# Substitutions in an antibody Fv directed at a Nakamurella CBS domain-containing protein

Target, a CBS domain-containing protein from Nakamurella: MTSPRTAQPTDPVTRIMTTSVATIDAGASWAQALAELVGNQIGAVVLIDDNERIGLVSERDLIYALAQGEVDLQTRQVEEIATFDLIWAPADTSIAQAGSMMVDAEIRHLPVGDGHEVLGMISARDVLEVLVAAQRASLAGAR

Starting Fv, numbered sequentially along each chain: VH: QVQLQQSGTELKKPGASVKISCKATGYSIRDRYMEWIKQRPGHGLEWIGEIIPGYSATNYNENFKGKATFTANTSSNTVYMQLSSLTSEDSAVYYCARNRVGRGFDYWGQGTLVTVSA VL: DIVMTQSQKFMSTSVGDRVSVTCKASQNVNNFLAWYQEKPGQSPKTLIYSASRRYSGVPDRFTGSASGTDFTLTITNVQSEDLAEYFCQQLEGLPLTFGGGTKLEIK

Predicted starting complex, target first:
């Protein structure tokens, strides 16, 4: 557990984000990206290219790409399927606001940072856990 | 060109406090992690904690809670660590280092020697 | 806390040799592991991140590898300037923790 268990929806994302963020080079193969996702048991990998551009490759991106047909995992480059037009949560974004951003953009992973450097990563599950805990605490107090 | 410049050697008595500075040039500290590390001979390197200066977001090693306090002045691009209630066990070299998430600590300060003696 | 153990505190070698510095994590840290070099009178310098990735400017004679929770920094064709202390560090979880260090002497 990387965050305090008492985090509230109004707390900043820095309270719950993970800093165990796997990175790969833009020229990495699809096979290398899959190995990172599986080996680190994570849903997304950050891609950093030679121009310091930040991209994101998720399990869903790879599944979608693989489902399009015939692929050569060893020669196809991950930058071909990465998303570079990322939505970022500034570090002072509340956990609830981050959840709203993910819902509105239909994304499951939200990088935290200033658009140039990643400070951490938040998943939709991370937000859900905080919201559920807060709701449970509210119901327990009302009884 | 990134550089971290720390304040100079400190000689202190037990019970005093000390404040070490770490001035960054070549980048803005505001939205980047700054780490603090303690090095004692025979004890290796020990992580003290970290700060994201623009938000005063901190994480402390439990062993240093109440001992170390991080602050920052983003307009001077400088991070500070204060050590309170000094004992001889606080005698060490202290480093600041920039942490790039996914890439480890890429730049280290030159170190600040703190000596605590009666 | 995740304990990082470098069981060899001192190693002696000669120019041109191959040497391996080992580091063991007390639990799975995946590949969130770095290696640092501290030369006498200098501050630490990062050699390896993500267990096996060399930082820019690090000679290719430095190689990081992993097997489960066992991590190895291998130096081939050892040079006199490799006289240093080598530390591993896990970045999987807080608190971040370092190995105890391995001092490499060059004969």
């Amino acid at each position: 557990m990387t965050s305090p268990r008492t985090a509230q929806p109004t707390d900043p994302v820095t309270r719950i984000m993970t800093t165990s963020v796997a990175t790969i080079d833009a020229g990495a193969s699809w096979a290398q990206a899959l190995a990172e996702l599986v080996g680190n048991q994570i849903g997304a990998v950050v891609l950093i290219d030679d121009n310091e551009r930040i991209g994101l490759v998720s399990e869903r991106d790879l599944i979608y790409a693989l489902a399009q047909g015939e692929v050569d995992l060893q020669t196809r480059q991950v930058e071909e399927i990465a998303t570079f037009d990322l939505i970022w949560a500034p570090a002072d974004t509340s956990i609830a606001q981050a959840g709203s951003m993910m819902v509105d953009a239909e994304i499951r992973h939200l990088p935290v940072g200033d658009g140039h450097e990643v400070l951490g990563m938040i998943s939709a599950r991370d937000v859900l856990e905080v919201l559920v805990a807060a709701q449970r605490a509210s119901l327990a107090g009302a009884r | 060109q990134v550089q971290l410049q720390q304040s100079g050697t400190e000689l202190k008595k037990p019970g005093a406090s000390v404040k070490i500075s770490c001035k960054a040039t070549g980048y803005s500290i505001r939205d980047r992690y700054m780490e603090w590390i303690k090095q004692r001979p025979g004890h290796g390197l020990e992580w003290i904690g970290e700060i994201i200066p623009g938000y005063s977001a901190t994480n402390y090693n439990e062993n240093f809670k109440g001992k170390a306090t991080f602050t920052a002045n983003t307009s001077s691009n400088t991070v500070y660590m204060q050590l309170s209630s000094l004992t001889s066990e606080d005698s060490a070299v202290y480093y600041c280092a920039r942490n790039r998430v996914g890439r480890g600590f890429d730049y280290w300060g030159q170190g600040t020697l703190v000596t605590v003696s009666a | 806390d995740i304990v990082m153990t470098q069981s060899q505190k001192f190693m002696s070698t000669s120019v041109g040799d191959r040497v391996s510095v080992t580091c063991k994590a007390s639990q799975n840290v995946n590949n969130f592991l770095a290696w640092y070099q501290e030369k006498p009178g200098q501050s630490p310098k990062t050699l390896i991140y993500s267990a096996s990735r060399r930082y820019s400017g690090v000679p290719d004679r430095f190689t990081g590898s992993a097997s489960g929770t066992d991590f190895t920094l291998t130096i081939t064709n050892v040079q006199s300037e490799d006289l240093a202390e080598y530390f591993c560090q896990q970045l999987e979880g807080l608190p971040l923790t370092f190995g105890g260090g391995t001092k490499l002497e060059i004969k």

All structures and binding outcomes were predicted by computation, not measured.

## VH V101S and R103A

VH V101 lay against target T19, V21, V118 and L119, and VH R103 formed a salt bridge with target D25. The predicted consequence for complex formation was a large loss. No reliable binding mode emerged; serine may have been too small and polar for this largely hydrophobic patch.

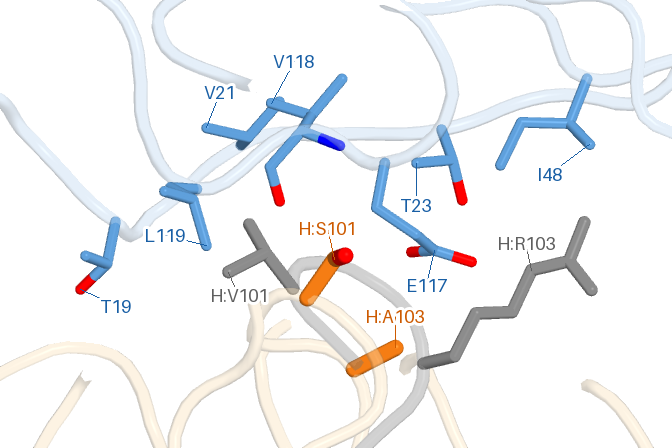
VH V101S and R103A overlaid on the parent pose near target V21 and V118, with old side chains gray, new ones orange and target residues blue. In every panel, a dashed line is a polar contact in that particular model; only those that persist from model to model count as bonds in the text.

## VL R53K and L96K

VL R53 hydrogen-bonded to the target T23 backbone and paired with target D25; VL L96 made no consistent contact. With both substitutions introduced, predicted affinity rose, and this design became the parent sequence. VL K53 kept the hydrogen bond but paired with target E36, perhaps a better-placed partner for lysine. VL K96 still lacked contacts, although an indirect contribution remained possible.

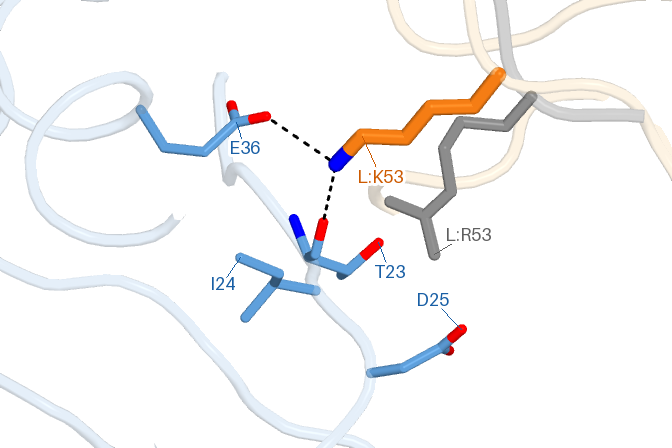
VL R53K with target T23, D25 and E36.

## VH D31R, I52L and Y55K

VH D31 sat against the like-charged target D114, VH I52 against target L119, and VH Y55 against target A91 and D92. The prediction was a large regression from the parent sequence. The complex could not be modelled confidently; disrupted packing may have outweighed any relief of charge repulsion.

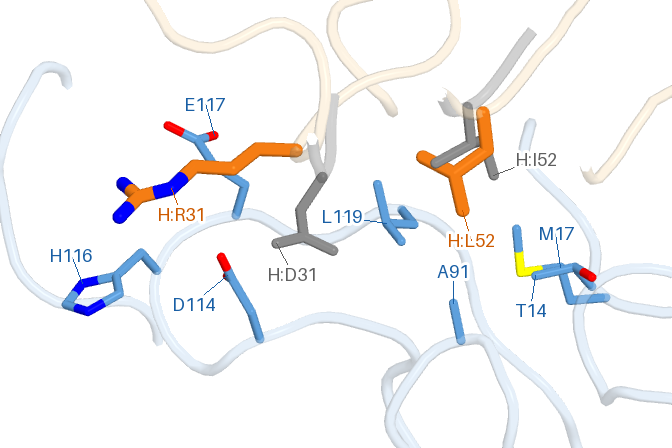
VH D31R and I52L with target D114 and L119.

## VH R32M and G102D, VL F32Y

VH R32 formed a salt bridge with target D114, the VH G102 backbone hydrogen-bonded to target T23, and VL F32 covered target S20, V21, A22 and N40. Modelled complex formation suffered a large loss. No dependable pose was found, leaving the removed positive charge and crowding at VH 102 as possible causes.

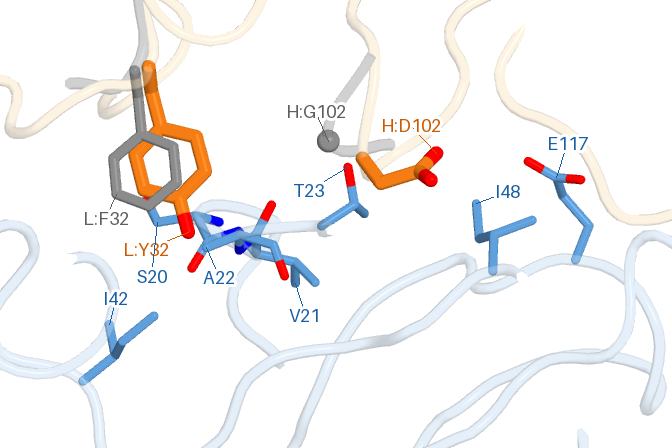
VL F32Y and VH G102D overlaid on the parent pose near target S20, V21 and T23.

## VH A57F, N99Y and R103L

VH A57 grazed target T14, VH N99 had no persistent contact, and VH R103 bonded to target T23 and D25. With these substitutions, computed affinity rose, and all three were carried forward. VH F57, Y99 and L103 packed against target T14, T19 and I48, respectively. Together, the added packing probably outweighed the lost polar bonds.

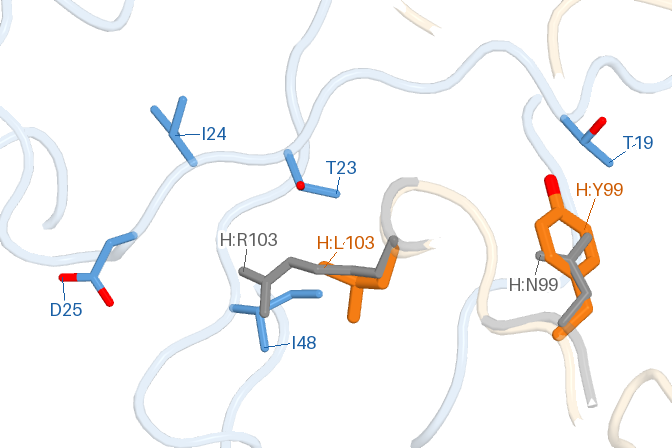
VH R103L and N99Y with target T19, D25 and I48.

## VH Y99W, V101A and G102I

VH Y99 rested on target T19, VH V101 occupied the hydrophobic patch, and VH G102 bonded to target T23. This design was a predicted regression from the parent sequence. VH W99 only brushed the target, and VH A101 gained a backbone bond to target V21 but lost T19 and V118. VH I102 reached target I48 while VH L103 lost it, suggesting competition for that surface.

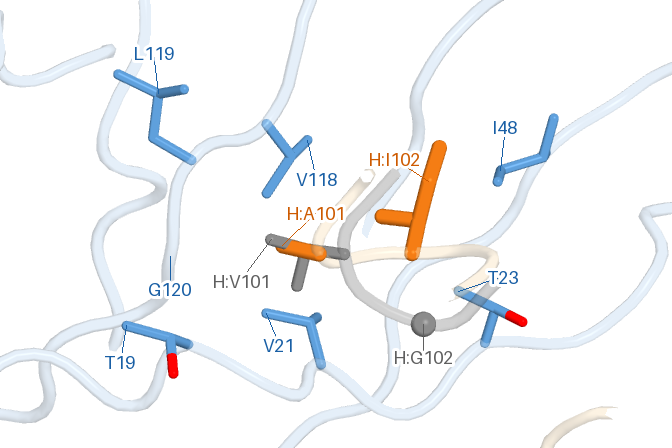
VH V101A and G102I with target V21, T23, I48 and V118.

## VH Y55L and Y99D

VH Y55 contacted target A91 and D92, hydrogen-bonding to the A91 backbone, while VH Y99 covered target T19. The computed effect on binding was a large loss. VH L55 retained only packing against target A91, VH D99 made no stable contact, and VH R32 switched its salt bridge from target D114 to E117. Losing aromatic surface probably contributed.

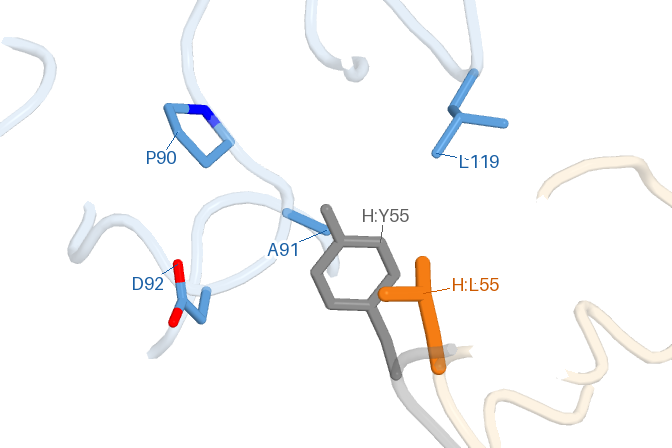
VH Y55L with target A91 and D92.

## VH L103E, VL K53Q

VH L103 touched target I48, and VL K53 engaged target T23 and E36. With both replaced, expected affinity fell sharply. No convincing complex was obtained. Glutamate presumably suited the nonpolar target I48 poorly, and glutamine could not form a salt bridge.

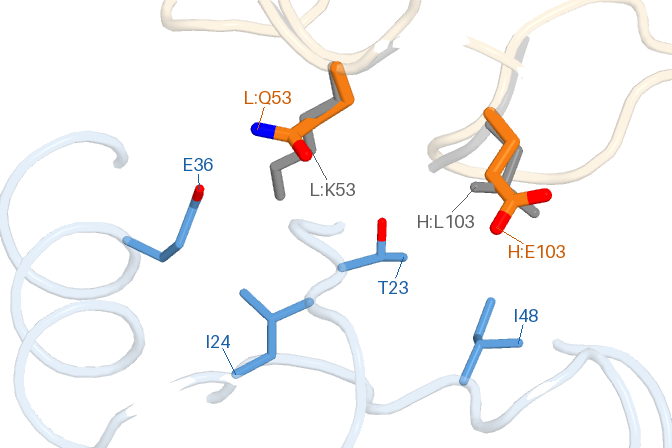
VL K53Q and VH L103E overlaid on the parent pose near target E36 and I48.

## VH R32Y and F57A

VH R32 paired with target D114 and lay along E117; VH F57 covered target T14. Predicted binding regressed far below that of the parent sequence. The pose was uncertain, but losing both a salt bridge and aromatic packing offered a plausible explanation.

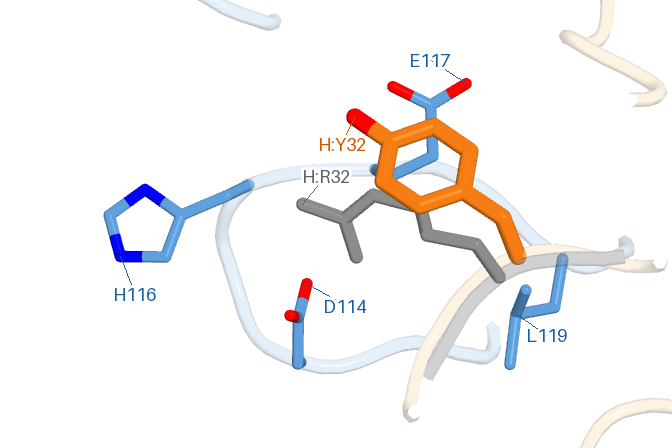
VH R32Y overlaid on the parent pose near target D114 and E117.

## VH V101M and G102T, VL K53Q

VH V101 filled the hydrophobic patch, VH G102 bonded to target T23, and VL K53 paired with target E36. The consequence for modelled binding was a large loss. The Fv could not be placed reliably, perhaps reflecting a bulkier CDR-H3, the missing lysine charge, or both.

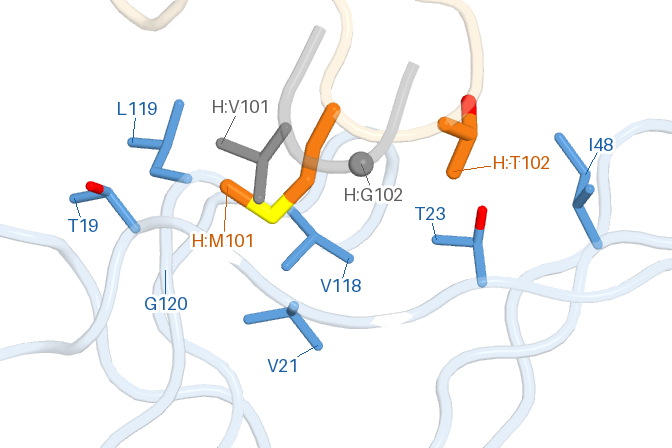
VH V101M and G102T with target V21, T23 and V118.

## VH S28K, VL N30R

VH S28 had no lasting contact, and VL N30 skimmed target G39 and N40. With this pair introduced, predicted affinity rose, and both entered the parent sequence. VL R30 packed against target N40 and hydrogen-bonded to its backbone, whereas VH K28 remained unengaged. The arginine seemed the likelier contributor, though neither was tested alone.

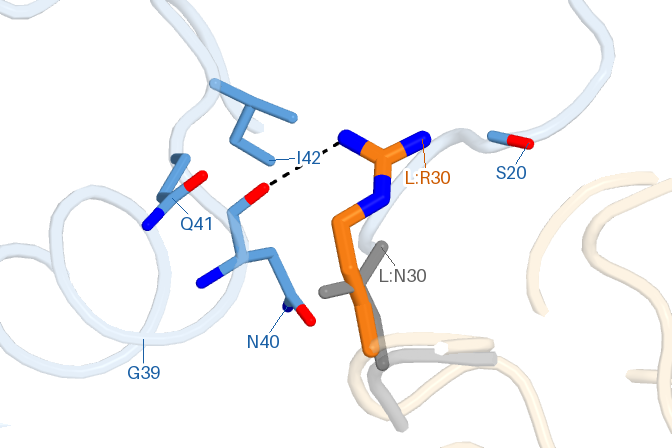
VL N30R with target G39 and N40.

## VH D31Q and Y55H, VL Y49P

VH D31 touched target D114, VH Y55 met target A91 and D92, and the framework residue VL Y49 grazed target T23. The computed result was a regression from the parent sequence. VH H55 added a hydrogen bond to target T14, but VH Q31 made only glancing contacts and VL P49 no consistent ones. VH Y99 and V101 lost packing against target T19 and VH G102 lost its hydrogen bond, suggesting that CDR-H3 had shifted.

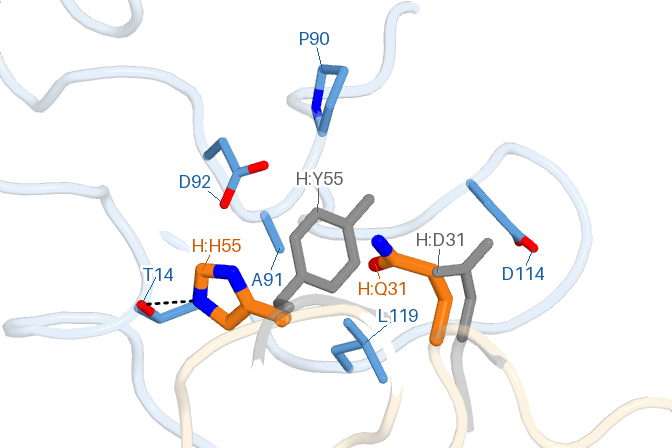
VH Y55H and D31Q with target T14, A91, D92 and D114.

## VH Y33I and F57L, VL N31L

VH Y33 packed against target L119 and hydrogen-bonded to its backbone, VH F57 covered target T14, and the VL N31 backbone bonded to target N40. Predicted complex formation showed a large loss. Both leucines preserved their predecessors' contacts, but VH I33 touched target T19 instead of L119, and the VH R32 salt bridge moved to target E117. Removing the tyrosine's hydroxyl and ring was a likely contributor.

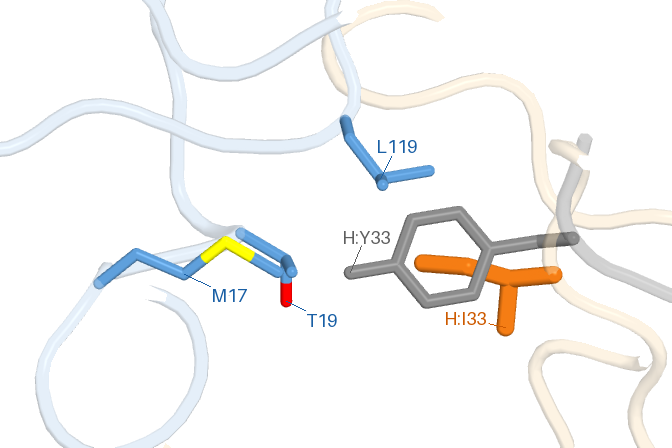
VH Y33I with target T19 and L119.

## VH F57M, VL F32Y

VH F57 lay on target T14, and VL F32 on target S20, V21, A22 and N40. With these substitutions, modelled affinity fell. VH M57 contacted target T14 and M17, while VL Y32 gained a hydrogen bond to the target S20 backbone and lost A22. These contacts did not clearly explain the decline.

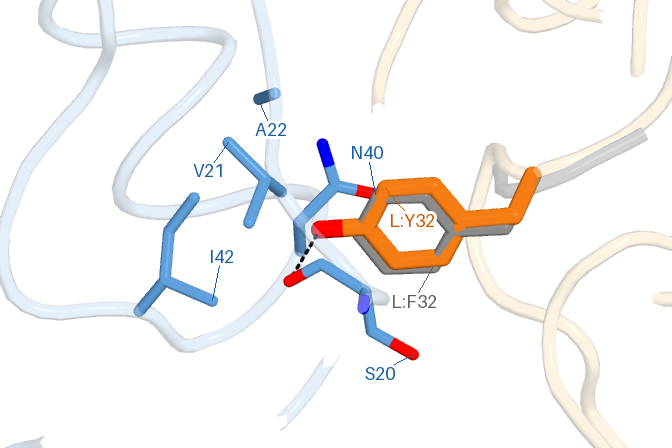
VL F32Y with target S20, A22 and N40.

## Final design and predicted preferences

The best design combined VH S28K, A57F, N99Y and R103L with VL N30R, R53K and L96K, and was predicted to bind far better than the starting Fv.

Final sequence: VH: QVQLQQSGTELKKPGASVKISCKATGYKIRDRYMEWIKQRPGHGLEWIGEIIPGYSFTNYNENFKGKATFTANTSSNTVYMQLSSLTSEDSAVYYCARYRVGLGFDYWGQGTLVTVSA VL: DIVMTQSQKFMSTSVGDRVSVTCKASQNVRNFLAWYQEKPGQSPKTLIYSASKRYSGVPDRFTGSASGTDFTLTITNVQSEDLAEYFCQQLEGLPKTFGGGTKLEIK

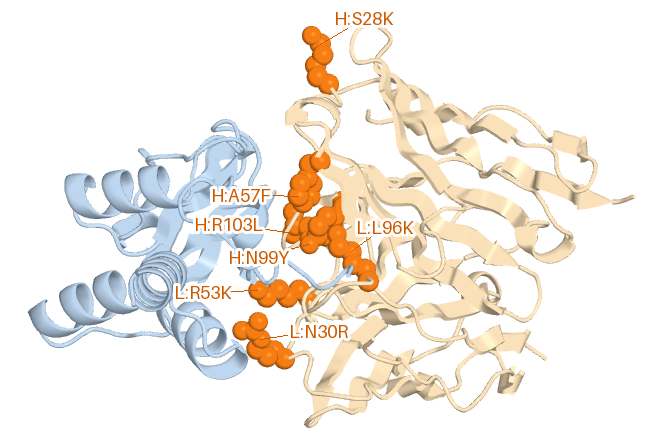
The final complex, with the target pale blue, the binder pale orange and side chains differing from the start as orange spheres.

The predictions favored a compact, hydrophobic CDR-H3: valine at VH 101 against target T19, V21, V118 and L119, glycine at VH 102 beside target T23, and leucine at VH 103 on target I48. They also favored aromatic side chains, with VH Y33 on target L119, VH Y55 on target A91 and D92, VH F57 on target T14, VH Y99 on target T19, and VL F32 across target S20 to A22. Basic residues completed the preferred interface: VH R32 and R100 facing target D114 and E117, VL K53 facing target E36, and VL R30 reaching target N40.

Although the substitutions were only assessed in combination, the predictions argued against resizing VH 101, enlarging VH 102, placing acids in CDR-H3, neutralizing VH 32 or VL 53, and replacing the interface aromatics, even where a new hydrogen bond formed.